Side-chain choices in a minibinder for CheV1

The target is the response regulatory domain of the chemotaxis protein CheV1 from Helicobacter pylori.

Target sequence: CVLLADDSPSVLKTMQMILDKLGVKHIDFINGKTLLEHLFNPTTDVSNIGLIITDLEMPEASGFEVIKQVKNNPLTSKIPIVVNSSMSGSSNEDMARSLKADDFISKSNPKDIQRVVKQFLE

Starting binder sequence: SLEEVRRGINTVYDTFVALDRIVAALERLEKRYLNSGRYREANRVRRKIEAIQRILEVLVRILKALLALQ

All structures here are computer models, and all effects on binding are predicted from them, not measured.

What happens if we change Phe16 to Arg, in the binder's first helix?

Result: The variant comes out far behind the starting design in the prediction. Phe16 rests against the target's Phe64, Ser91 and Met95, whereas with arginine the binder cannot be placed reliably. A charged group is probably a poor substitute for a ring on this largely nonpolar patch. The start remains the running best.

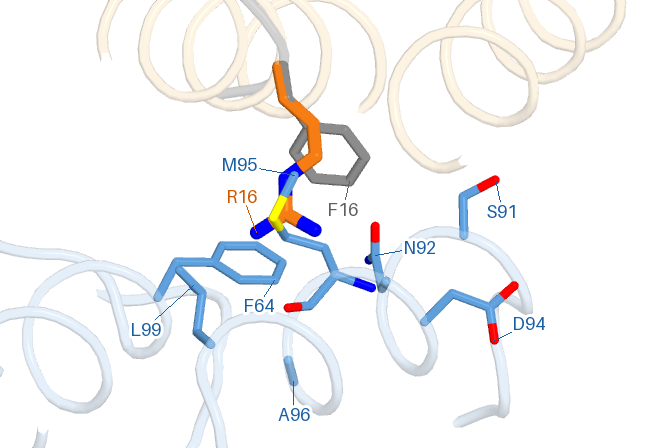
Phe16 to Arg, laid onto the earlier pose, with the old side chain gray, the new one orange, and target residues including Phe64, Ser91 and Met95 blue. Dashes in these pictures mark polar contacts in a single prediction; a bond that most other predictions lack is treated as absent in the text.

What about Glu57 to Ala, in the binder's second helix?

Result: This one comes out ahead in the prediction and becomes the running best. The glutamate only grazes the target's Ser91, while the alanine hydrogen bonds to it through the backbone. Elsewhere, binder Asp20 gains a hydrogen bond to target Asn92. Removing a long, charged side chain may let the helix settle more snugly.

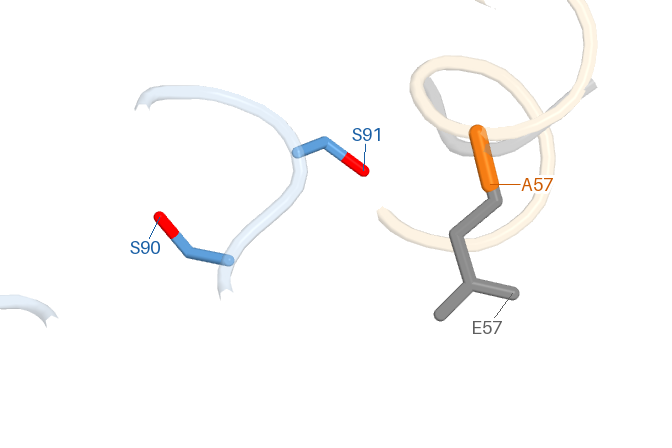
Binder Glu57 to Ala, beside target Ser90 and Ser91.

With Ala57 carried forward, how does Phe16 to Tyr fare?

Result: The prediction puts it about level, so Phe16 stays. Tyrosine keeps the ring's contacts with target Phe64, Ser91 and Met95, and adds hydrogen bonds to the backbone of Ser91 and Asn92 and to the Asn92 side chain. Binder Tyr13 also reaches target Met95. The new bonds may only repay the cost of taking a hydroxyl out of water.

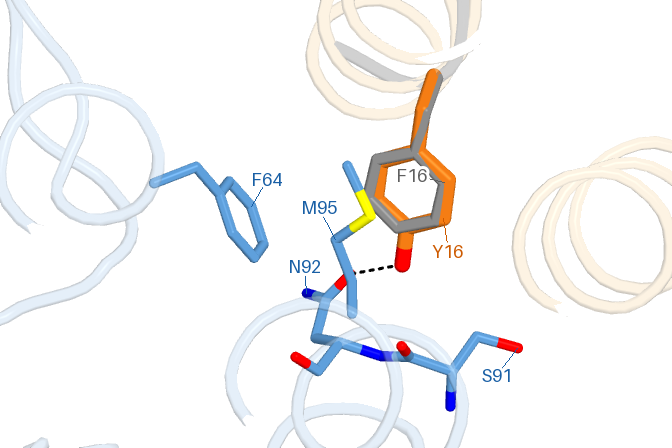
Phe16 to Tyr, among target Phe64, Ser91, Asn92 and Met95.

What would you expect from Leu56 to Gln, in the binder's second helix?

Result: It falls behind in the prediction, and leucine is kept. Leucine only brushes target Ser91, and glutamine brushes Ser91 and Asn92. These faint contacts do not explain the loss.

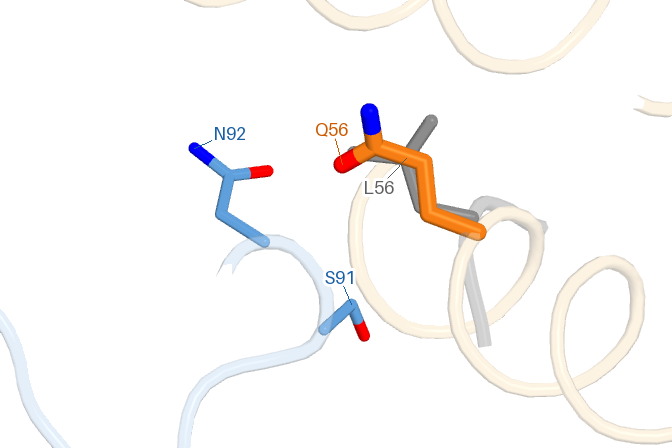
Binder Leu56 to Gln, near target Ser91 and Asn92.

Back in the first helix, what does Tyr13 to Phe do?

Result: The replacement comes out ahead in the prediction and joins the running best. Tyrosine lies against target Phe64, Lys68 and Leu99 and hydrogen bonds to the side chain and backbone of Glu65. Phenylalanine gives up those bonds but packs against all the same residues. Along the binder helix, Asn10 gains a hydrogen bond to target Lys68, Val17 meets target Phe64, and Arg21 bonds to the backbone of target Met58. Losing the hydroxyl perhaps lets the whole helix seat better.

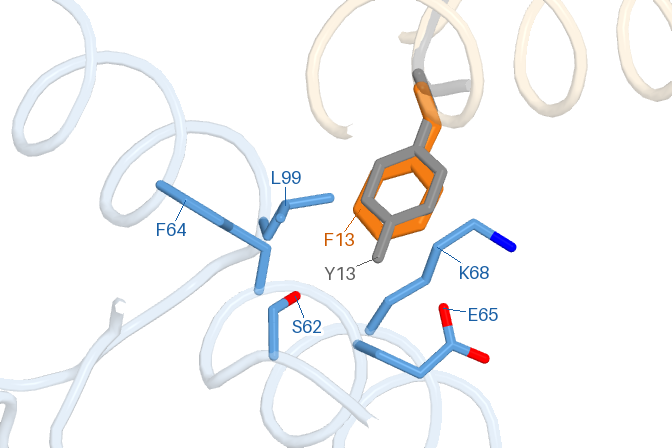
Tyr13 to Phe, with target Phe64, Glu65, Lys68 and Leu99.

How does the second helix respond to Val60 to Leu?

Result: The variant lands far behind in the prediction and is dropped. Valine nestles against target Ser91, Asp94 and Met95, while leucine yields no dependable model of the complex. Both are hydrophobic, so the likely trouble is leucine's longer reach or different branching.

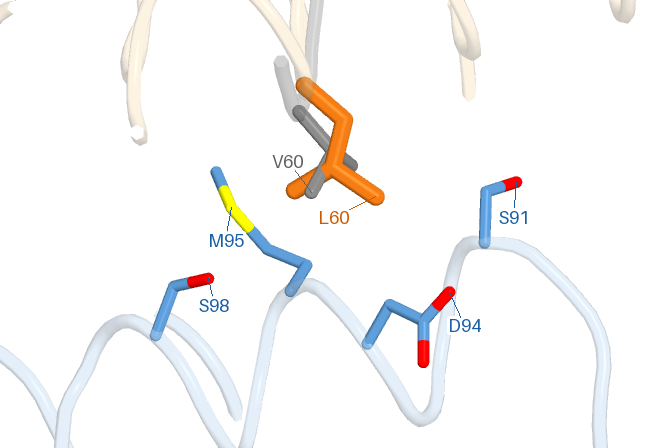
Val60 to Leu, facing target Ser91, Asp94, Met95 and Ser98.

And Val60 to Ala, at the same position?

Result: Alanine comes out behind the running best in the prediction. Valine's packing gives way to glancing contact with target Ser91, Asp94, Met95 and Ser98. A lone methyl group seems too small to fill the space, and valine stays.

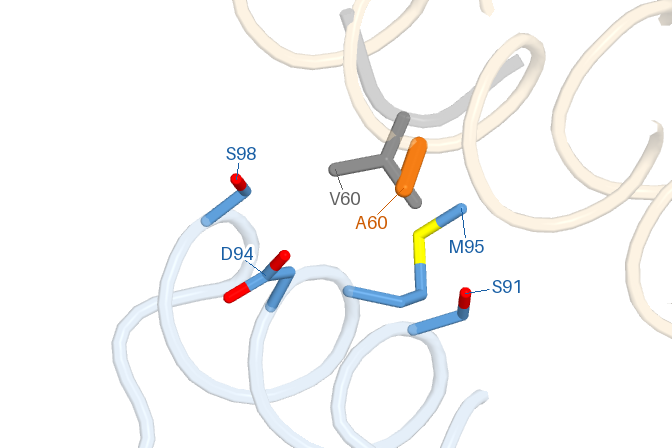
Val60 to Ala, with target Ser91, Asp94, Met95 and Ser98.

Where would you place Val60 to Phe?

Result: The prediction leaves it far behind. In place of valine's fit against target Ser91, Asp94 and Met95, there is no trustworthy bound arrangement. Taken together, the replacements here suggest a tight space that suits the retained valine, where excess bulk costs more than a gap.

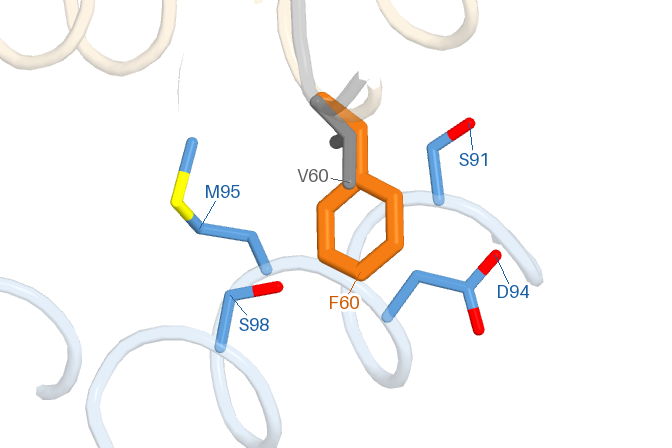
Val60 to Phe, laid onto the earlier pose beside target Ser91, Asp94, Met95 and Ser98.

What follows from Arg21 to Glu, a charge reversal in the first helix?

Result: This variant ends up behind in the prediction, so arginine remains. Arg21 hydrogen bonds to the backbone of Met58 in a target loop, while glutamate finds no lasting contact. Glutamate is shorter and cannot donate a hydrogen bond as arginine does, and the loop's acidic Glu57 and Glu60 may also repel it.

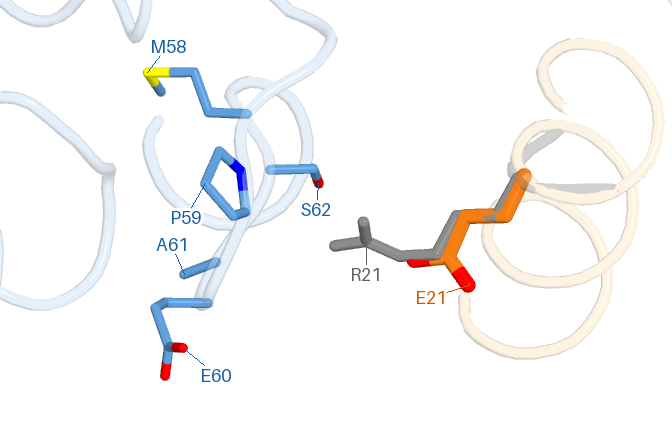
Arg21 to Glu, alongside the target stretch from Met58 to Ser62.

What do you make of Leu56 to Phe, in the binder's second helix?

Result: It comes out far behind in the prediction and is set aside. Leucine has only marginal contact with target Ser91, yet with phenylalanine the model finds no convincing way to dock the binder. The contacts do not say why, but a residue that hardly meets the target is evidently not always free to vary.

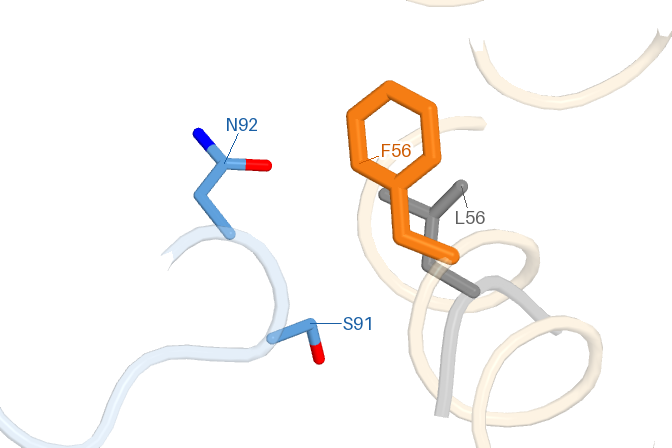
Binder Leu56 to Phe, near target Ser91 and Asn92.

How about Phe13 to Val, in the first helix?

Result: Valine falls behind in the prediction, and Phe13 is kept. The ring spans target Phe64, Glu65, Lys68 and Leu99, but valine reaches only Lys68. Binder Asp14 also ends up near the like-charged target Glu65, and Ala57 loses its bond to target Ser91, although binder Leu63 gains contact with target Leu99. The site appears to need the breadth of a ring.

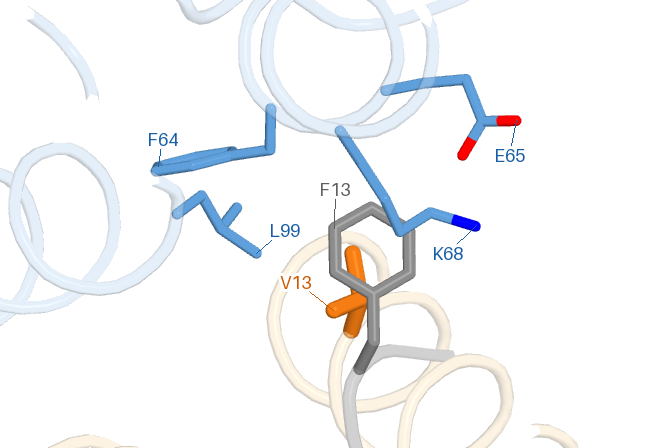
Phe13 to Val, with target Phe64, Glu65, Lys68 and Leu99.

Further along the second helix, what comes of Leu63 to Phe?

Result: The prediction puts this variant ahead, making it the running best. Leucine leans on target Met95, while phenylalanine extends across Met95, Ser98 and Leu99. Covering more of this target helix plausibly outweighs the loss of the hydrogen bond between binder Asn10 and target Lys68.

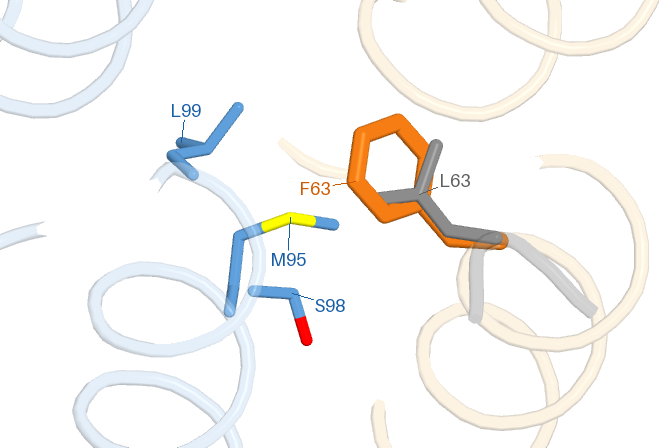
Leu63 to Phe, against target Met95, Ser98 and Leu99.

With Phe63 in place, what is the effect of Asp20 to Phe in the first helix?

Result: It comes out ahead in the prediction and is carried forward. Aspartate hydrogen bonds to target Asn92 but sits near the negative charge of target Glu57. Phenylalanine instead fits against the target's Leu56, Glu57, Phe64, Met87 and Asn92. Binder Arg21 now forms a salt bridge with that glutamate, and binder Ala24 packs against it and Met87. Both added packing and relief of repulsion probably contribute.

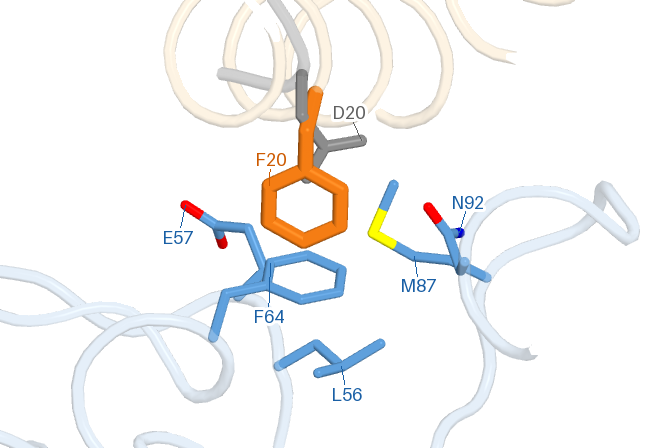
Asp20 to Phe, among target Leu56, Glu57, Phe64, Met87 and Asn92.

Near the end of the second helix, how does Leu67 to Thr compare?

Result: The two designs are about even in the prediction, and leucine stays. In the running best, Leu67 only skims target Ser98, and threonine makes no persistent contact. There seems to be little interaction here to lose.

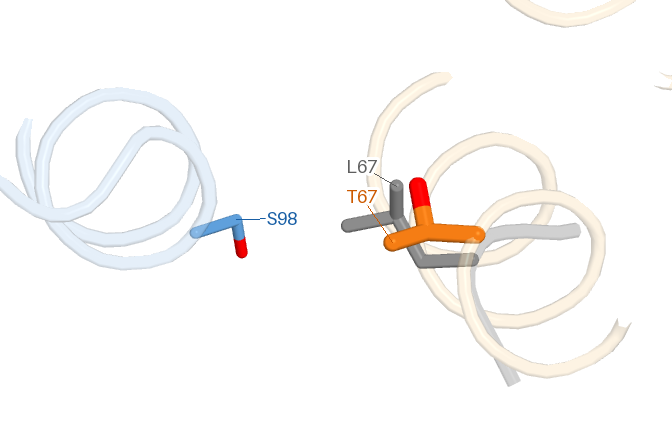
Leu67 to Thr, near target Ser98.

What would Gln53 to Tyr do, in the same helix?

Result: The prediction is essentially unchanged, so glutamine is retained. Gln53 hydrogen bonds to target Ser88. Tyrosine lies against Ser88 and Gly89 and bonds to the Ser88 backbone and to Asn92. However, binder Ala57 loses its bond to target Ser91, and Val60 no longer packs there, so gains and losses may cancel.

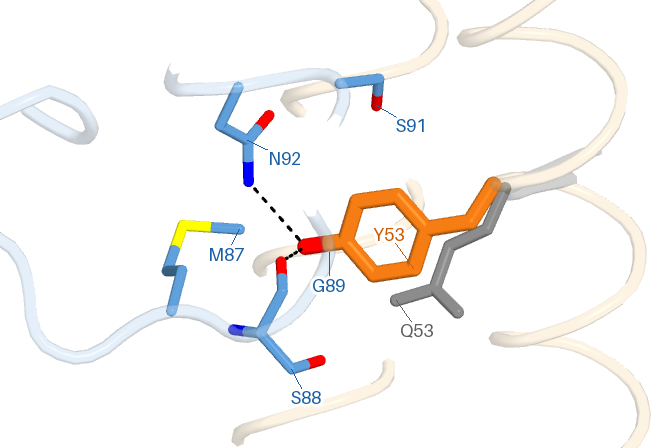
Gln53 to Tyr, with target Ser88, Gly89, Ser91 and Asn92.

Now that the binder carries Phe13, Phe20 and Phe63, where does Phe16 to Tyr stand?

Result: It again comes out about level in the prediction and is not adopted. The ring still meets target Phe64, Ser91 and Met95, and tyrosine adds hydrogen bonds to the backbones and side chains of Ser91 and Asn92. Binder Phe13 picks up target Met95, while Ala57 loses its bond to target Ser91. The ring itself appears to matter most.

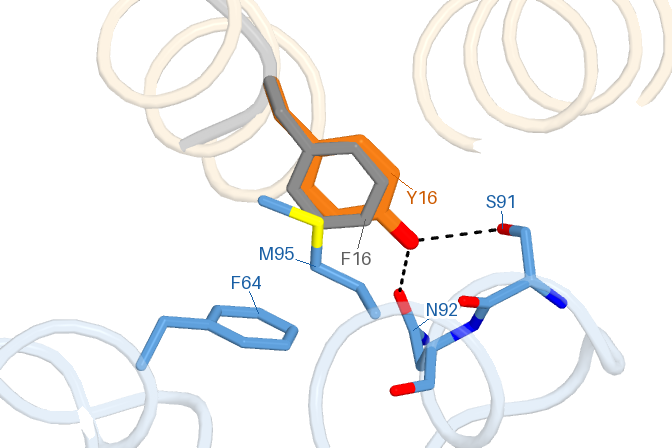
Phe16 to Tyr, beside target Phe64, Ser91, Asn92 and Met95.

What is your guess for Arg21 to Val, in the first helix?

Result: This replacement finishes far behind in the prediction. By now arginine makes both a salt bridge with target Glu57 and a hydrogen bond to the Met58 backbone, and valine holds on to neither. As the glutamate variant also suggests, this loop seems to call for a long, positive hydrogen-bond donor. Arg21 stays.

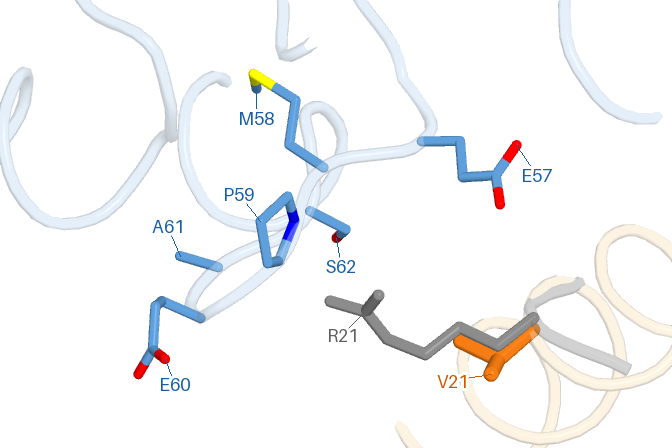
Arg21 to Val, alongside the target stretch from Glu57 to Ser62.

How does binder Leu56 to Gln play out on the present running best?

Result: This time the prediction is roughly a tie, and leucine remains. As before, light contact with target Ser91 becomes light contact with Ser91 and Asn92, and here binder Val60 also stops packing against Ser91. The effect seems to depend on the rest of the design, in a way the contacts leave unexplained.

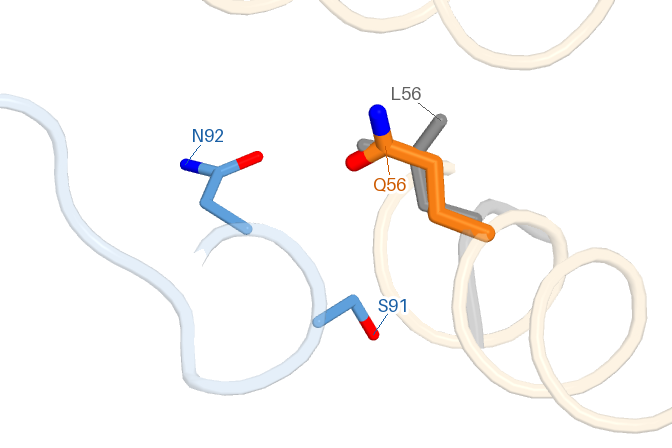
Binder Leu56 to Gln, with target Ser91 and Asn92.

What if one ring replaces another in the first helix, with Phe20 to His?

Result: Histidine comes out behind in the prediction, so Phe20 is kept. It preserves contact with target Leu56, Glu57 and Phe64 but loses Met87 and Asn92. Binder Arg21 also loses its salt bridge, and Ala24 its contact with target Met87. Since aspartate and histidine both trail phenylalanine, the site likely prefers a large nonpolar ring.

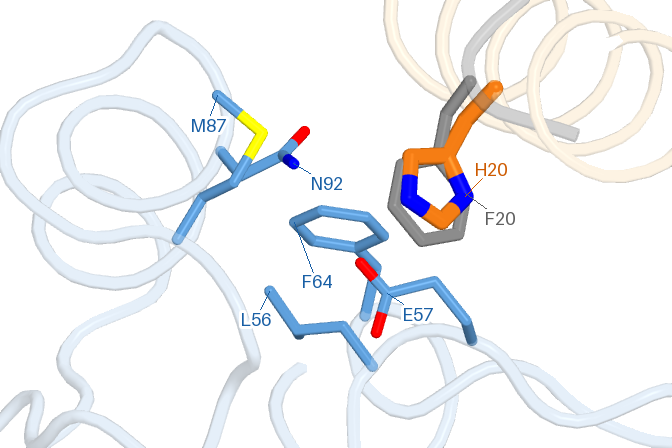
Phe20 to His, among target Leu56, Glu57, Phe64, Met87 and Asn92.

The best design overall combines the binder replacements Glu57 to Ala, Tyr13 to Phe, Leu63 to Phe and Asp20 to Phe. It comes out far ahead of the start in the prediction, and its interface is modelled with confidence.

Final binder sequence: SLEEVRRGINTVFDTFVALFRIVAALERLEKRYLNSGRYREANRVRRKIEAIQRILAVLVRIFKALLALQ

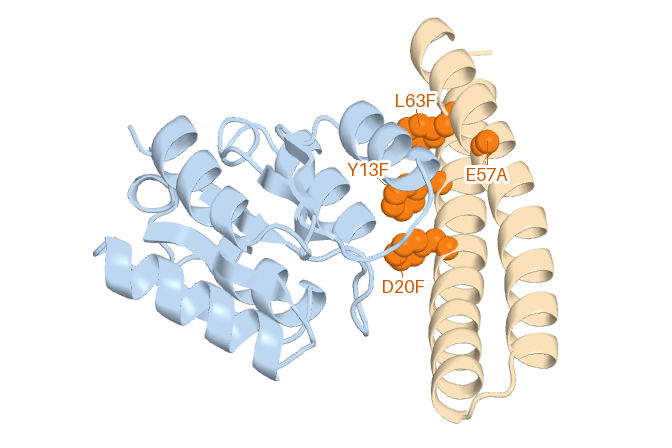
The whole final complex, with the target pale blue, the binder pale orange, and side chains that differ from the start as orange spheres.

So what does this target want from a binder? The predictions favor a row of aromatic rings at binder positions 13, 16 and 20, gathered around target Phe64. Phenylalanine is the preferred choice of those tried at 13 and 20, while tyrosine does about as well at 16. Beside them, arginine at 21 suits the target loop containing Glu57 and Met58. In the final model, binder Val17, Val23 and Ala24 add packing, Glu27 and Gln53 bond to target Ser88, and Arg28 pairs with target Glu57, though of these only Gln53 is varied.

On the binder's second helix, the predictions favor matching size to place: a small alanine at 57 next to target Ser91, a compact valine at 60 against Ser91, Asp94 and Met95, and a broad phenylalanine at 63 across Met95, Ser98 and Leu99.

They disfavor arginine at binder position 16, valine at 13, aspartate or histidine at 20, giving up Arg21, making Val60 larger or smaller, and phenylalanine at 56. Positions 53 and 67 tolerate the replacements tried. Extra hydrogen bonds from a tyrosine bring no clear gain in predicted binding, so well-fitted nonpolar packing and complementary charge are the better guides on this surface.